A lysine on one helix of the target, a DUF3597 family protein from an unclassified Pseudomonas, is held by the starting nanobody's CDR1 through backbone hydrogen bonds, with a tyrosine resting against it. All structures and binding effects here are computed, and none has been tested experimentally.

Target: MSIISSILEKLGFGTANASTPASPDASTAPTAGSASPSSGASSQPTPDQLSAEITKLKEGNPGLNPQSSIVDLLKALNLDSSMENRKKLAEEVGISSYEGTPEQNIALHKAVLNKATQG

Starting nanobody: QVQLVESGGGLVQAGGSLRLSCAASGRTDILYTMGWFRQAPGKERESVAAIDLIFGRTHYADSVKGRFTISRDNSKNTVYLQMNSLKPEDTAVYYCAAARYFFTTPEKDYTYWGQGTQVTVSS

Computed backbone of the complex, before any changes:
Amino acid sequence: MSIISSILEKLGFGTANASTPASPDASTAPTAGSASPSSGASSQPTPDQLSAEITKLKEGNPGLNPQSSIVDLLKALNLDSSMENRKKLAEEVGISSYEGTPEQNIALHKAVLNKATQG
Amino acid sequence: QVQLVESGGGLVQAGGSLRLSCAASGRTDILYTMGWFRQAPGKERESVAAIDLIFGRTHYADSVKGRFTISRDNSKNTVYLQMNSLKPEDTAVYYCAAARYFFTTPEKDYTYWGQGTQVTVSS
């Protein structure tokens, strides 16, 4: 099981069930009942979709900065943010010799964002 | 630290065009978003355009949509603002700014700012 897949599932892009608008701002839009098909929709987000979900994640976790920190992104998704797990994630996105430096964490965060949209 | 240097401002007649550039140097690896803001005399600074440095996703203020285009070079250290069909109300000091957050437009999220470049559009 890939850590990228887990990130995408937690963001709602895998086989996620509902287009759960926890904030039902567009409650009338999904009322027509084609809502069920969204559970089997695209497994790969567009950049706009990814940006929107990460913004929602920040709003739900005001003490975390998932928009700028890979550790905070993982924590906000309730995923393992340990060094060991980040090393595995680094291998998944092609970062060699990951040692968890601040520079490497920034590179990992950007690589995860790129990989999430490319599959 | 990150330094931002704007260029390309000047005086232009209404209907004309200008292209602003913003070069980032220093620790540019920490930047996720760059954008342009402007401030006319006696007014609050406002967002004009933003571009994320990962995907190139853009955002524009309604007042400039269709006239201004933000873009970036291949290095992602320089962004441009192509300003077409300029109007006198576009007269302002234009600031380049950069953020450490994945795609953002609110001014408060931008940590690094240039010194500004004057754009004056004569009627």

Numbering runs sequentially along each chain, with no antibody scheme. In CDR1, D29 and L31 bond to that lysine, target K110, and Y32 lies against it. In CDR2, F55 covers target P47, N114 and T117, and R57 pairs with target D48. In CDR3, Y101 and F102 meet the target loop around Q67.

The first trial combines Y32L and F103Y, and with both made, binding is likely to be far poorer. Y32 normally rests against target S68, H109 and K110 and hydrogen-bonds to H109, whereas F103 only grazes target S51 and Q67. The variant cannot be placed reliably. Losing the tyrosine is a plausible cause, but the two mutations are not separated.

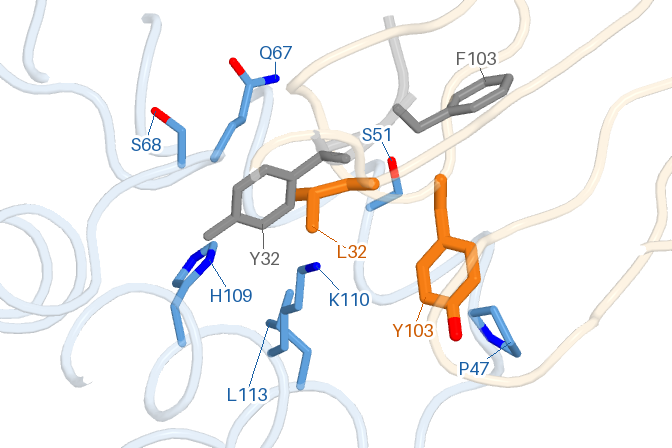
Y32L and F103Y near target S51, Q67, H109 and K110, with old side chains gray, new ones orange and target residues blue. In every panel, a dashed line is a polar contact in that particular model; the text follows the consensus of the predictions, so the two can differ.

The D29N and R100A variant is predicted to bind about the same as the running best, so the starting design stays. Position 29 bonds to target K110 through its backbone, which asparagine also does. Position 100 only skims target Q67 and S68 as either residue. F102 picks up target L50, with no evident net benefit.

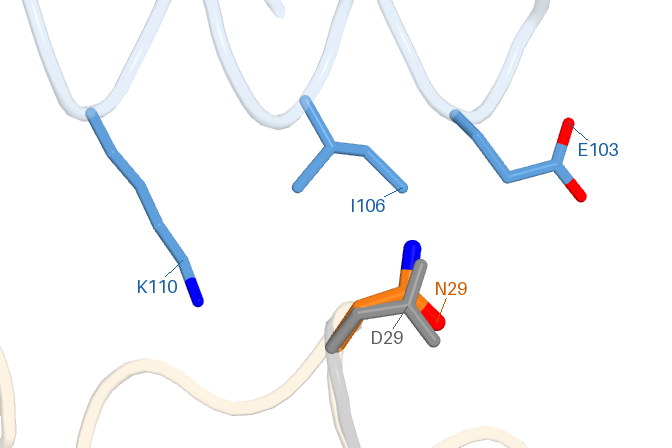
D29N beside target E103, I106 and K110.

The binder bearing I30F and L31D is expected to stick less well than the running best. I30 leans on target I106, and the L31 backbone bonds to target K110. No dependable complex emerges, so we can only suspect that phenylalanine crowds I106 or that aspartate unsettles CDR1.

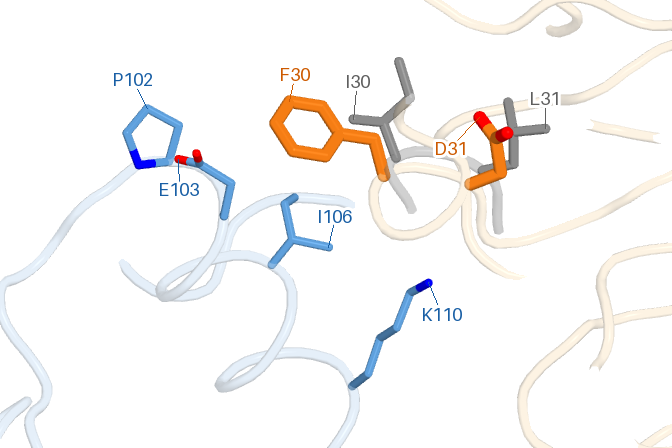
I30F and L31D near target P102, E103, I106 and K110.

F102N makes for a worse binder in the prediction. The phenylalanine sits against target S51 and L113 while its backbone pairs with that of target Q67. Asparagine could in principle keep that bond, but the variant finds no clear placement, suggesting that the hydrophobic ring helps seat the loop.

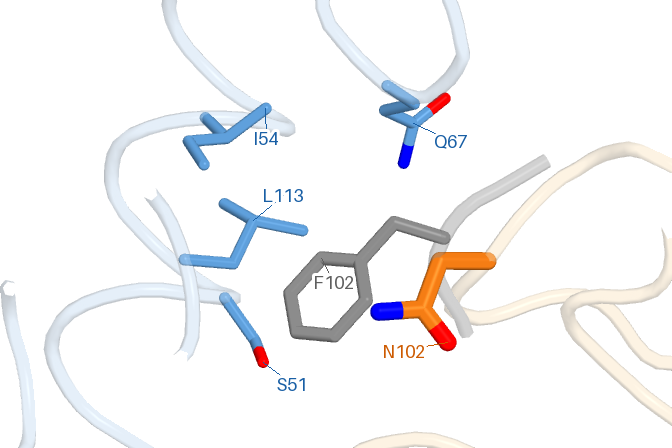
F102N among target S51, I54, Q67 and L113.

If R27F and R57F are made, modelled binding is poorer. F27 settles against target E103, which the arginine hardly reached. F57 still touches target D48 but cannot form the salt bridge. Both mutations replace a positive charge with a ring beside an acid, and either could be responsible.

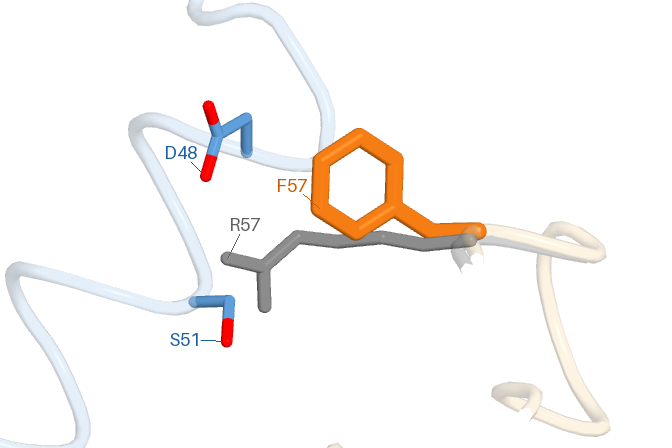
R57F beside target D48 and S51.

Now D29E with L31F versus the running best: they are predicted to bind about the same, and neither mutation is kept. Both backbone bonds to target K110 survive, as one might expect of contacts that do not use the binder's side chains.

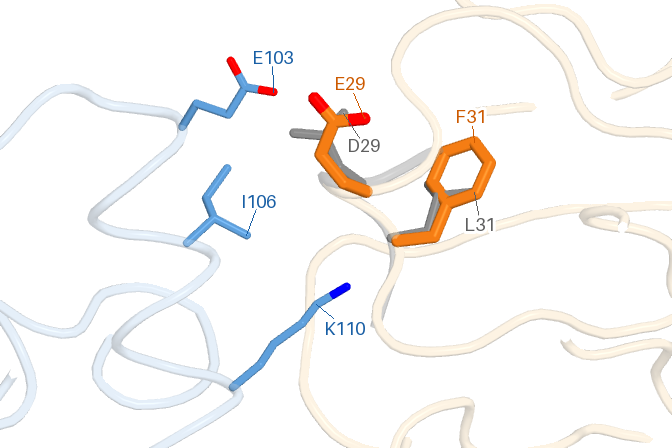
D29E and L31F beside target E103, I106 and K110.

The binder bearing F103G is predicted to stick far better and becomes the running best. The old ring merely brushed target S51 and Q67, and glycine just brushes S51, but neighbouring F102 now reaches target L50. That contact also appeared with D29N and R100A without a gain, so it is an incomplete explanation. Less bulk or a freer backbone may let CDR3 settle more comfortably.

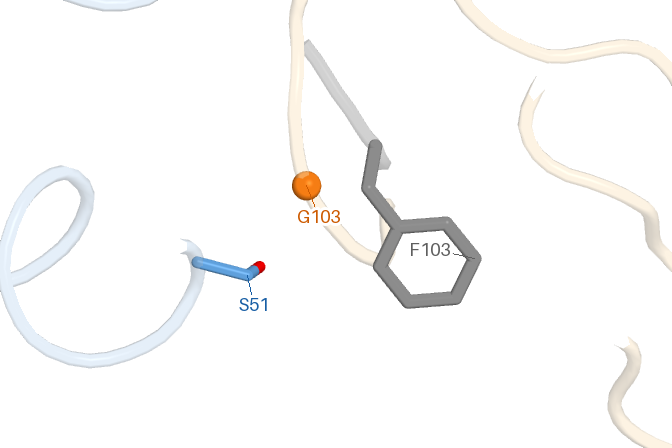
F103G beside target S51.

On this new background, F102S makes for a far worse predicted binder. F102 is now nestled among target L50, S51, I54, Q67 and L113. Serine is probably too small and polar for this largely hydrophobic patch, and the variant has no trustworthy docking.

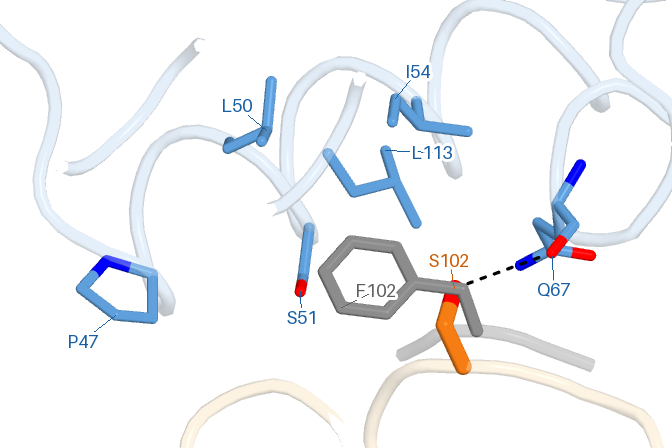
F102S among target L50, S51, I54, Q67 and L113.

If Y32W is made, binding is expected to be far poorer. The tyrosine fits against target S68, H109, K110 and L113, and with tryptophan the binding mode becomes uncertain. Aromatic character alone seems insufficient: the indole is larger and may be unable to reproduce the hydrogen bond to H109.

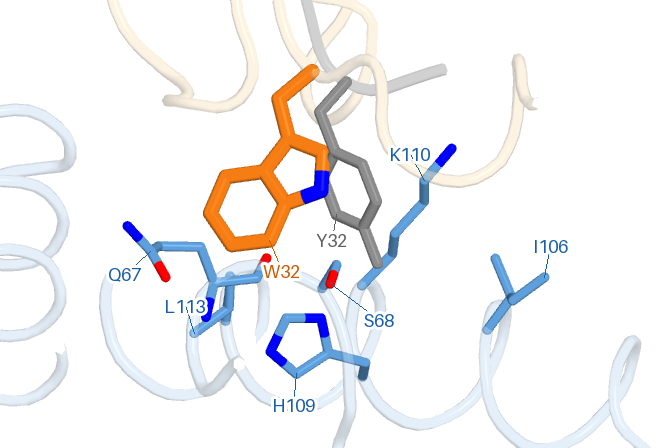
Y32W among target S68, H109, K110 and L113.

Set against the running best, the F55W and Y101N variant is computed to bind tighter, and both mutations carry forward. W55 keeps target P47, L113 and T117, gives up L50 and N114, and adds hydrogen bonds to T117 and the L113 backbone. N101 retains target Q67 but loses S68. Elsewhere, binder I54 gains target L113, R57 bonds to target S51, and F102 leaves target L50. The indole NH, a donor that phenylalanine lacks, is an attractive explanation, although its effect is not isolated.

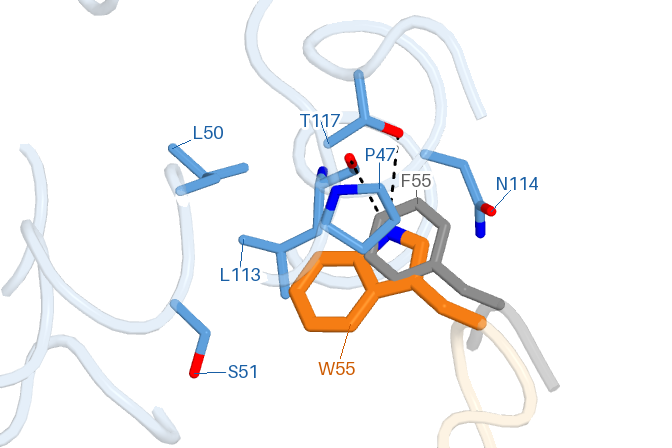
F55W near target P47, L113, N114 and T117.

The binder bearing Y32I and R57F is modelled to stick far worse than the running best. Y32 was bonding to target H109 and the S68 backbone, and R57 to target D48 and S51. Neither new side chain can make such polar contacts, but without a reliable structure the loss cannot be apportioned.

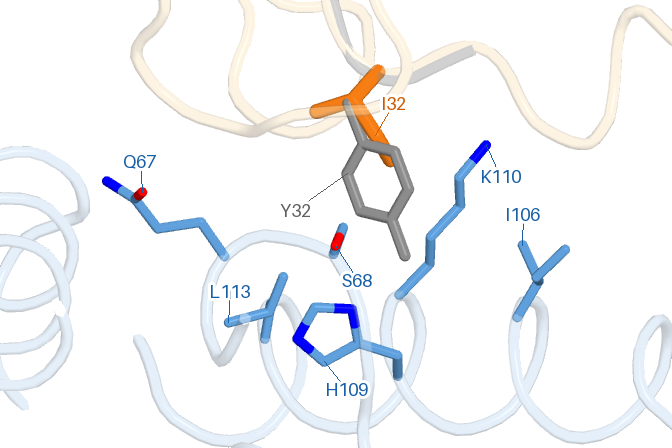
Y32I, with the variant laid onto the earlier design's pose, near target S68, H109 and K110.

Together, R57G and R100S make for a far worse binder in the model. Glycine gives up the arginine's hold on target P47, D48 and S51, while position 100 remains marginal. Y32 also slips off target S68, though W55 gains target L50. Emptying position 57 seems the likelier cause.

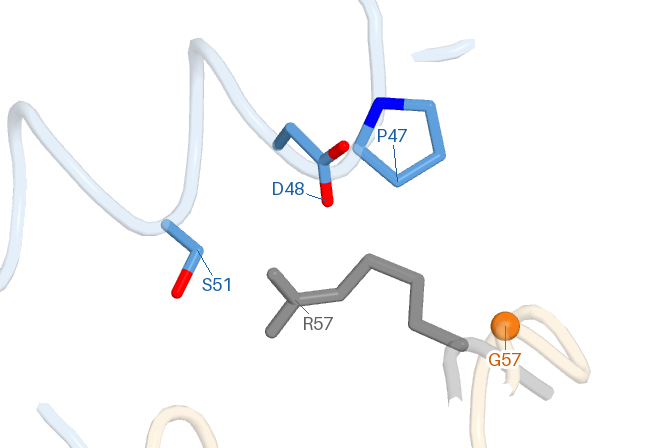
R57G beside target P47, D48 and S51.

If L31Y and Y32T are made, predicted binding is far poorer. No convincing complex forms. Position 31 works through its backbone and has already accepted phenylalanine, so suspicion falls on threonine, which has a hydroxyl but lacks the ring and probably the reach to target H109.

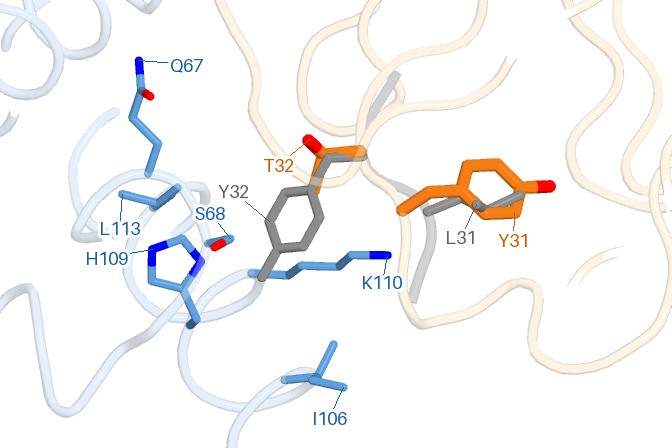
Y32T and L31Y near target S68, I106, H109 and K110.

So, R57L with T111A versus the running best: the variant is predicted to bind tighter and takes its place. Leucine loses the salt bridge to target D48 and the bond to S51, yet stays against P47 and D48, while W55 gains target L50 and S51. Binder position 111 makes no lasting contact before or after, though an indirect contribution is possible. The salt bridge is evidently dispensable here, perhaps because leucine preserves the packing that glycine lost and fits more easily than phenylalanine.

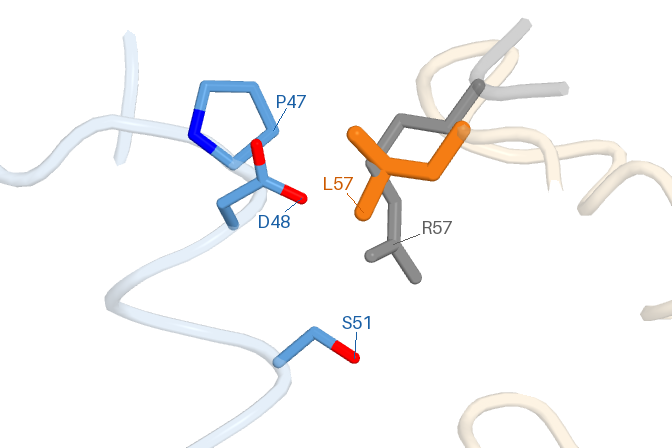
R57L beside target P47, D48 and S51.

The binder bearing F102Y is expected to stick far worse than the running best. The ring still meets target S51, I54, Q67 and L113, but the backbone bonds to Q67 disappear. Y32 also loses target S68, and W55 its bond to target L113. The added hydroxyl may find no room and shift the whole binder.

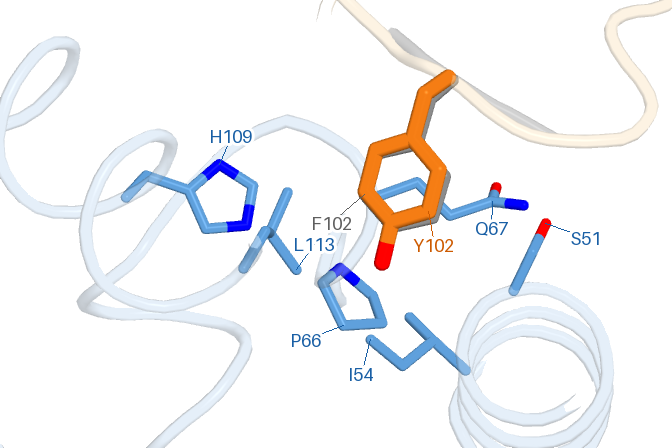
F102Y among target S51, I54, P66, Q67 and L113.

The binder's I54F mutation makes for far worse computed binding. Phenylalanine keeps the isoleucine's contacts with target K110 and L113 and adds N114. However, adjacent W55 loses its hydrogen bonds to target L113 and T117, and Y32 leaves target S68. The larger ring appears to gain its contact by displacing better ones.

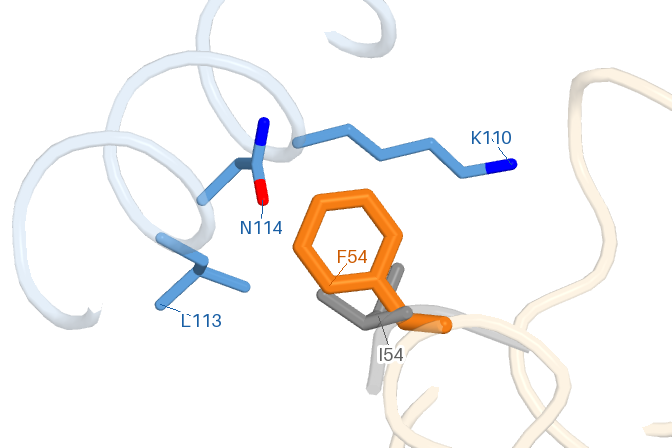
Binder I54F against target K110, L113 and N114.

If F102S is made on the present running best, binding is again predicted to be far poorer. Serine scarcely reaches target Q67 and L113, and the backbone bonds to Q67 are gone. W55 also loses target S51 and its bond to L113, suggesting that the F102 ring helps position CDR2 as well.

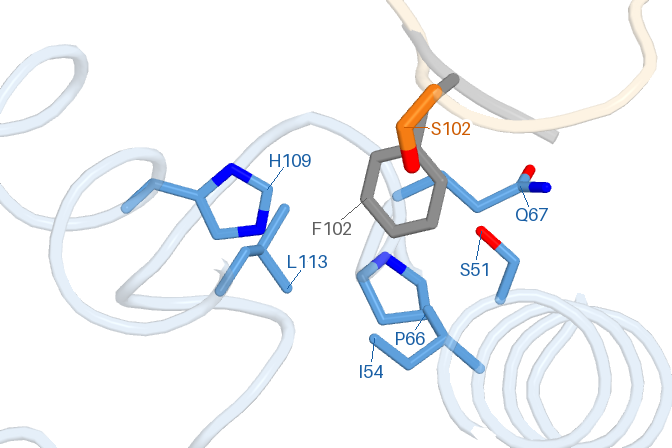
F102S near target S51, I54, Q67 and L113.

The best design overall carries F55W, R57L, Y101N, F103G and T111A. It has a confidently modelled interface and is predicted to bind far better than the start.

Final nanobody: QVQLVESGGGLVQAGGSLRLSCAASGRTDILYTMGWFRQAPGKERESVAAIDLIWGLTHYADSVKGRFTISRDNSKNTVYLQMNSLKPEDTAVYYCAAARNFGTTPEKDYAYWGQGTQVTVSS

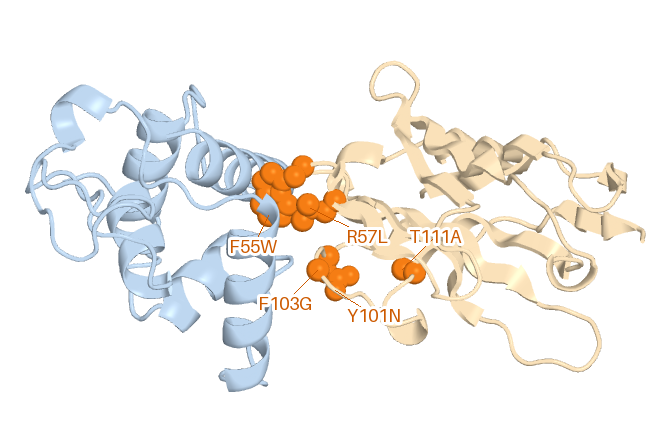
The final complex, with the target pale blue, the binder pale orange and side chains that differ from the start as orange spheres.

The predictions favor an aromatic anchor from each CDR: tyrosine at 32 bonding to target H109, tryptophan at 55 bonding to target L113 and T117, and phenylalanine at 102 against target I54 and L113, its backbone paired with Q67. Around these they favor modest side chains, with isoleucine at 54, leucine at 57 and glycine at 103, bearing in mind that W55 arrived with N101 and L57 with A111. Binder positions 29 and 31 hold target K110 through the backbone and allow some variety. The changes to avoid are replacing Y32 or F102, even with another aromatic, enlarging binder I54 to phenylalanine, and probably putting glycine or phenylalanine at 57.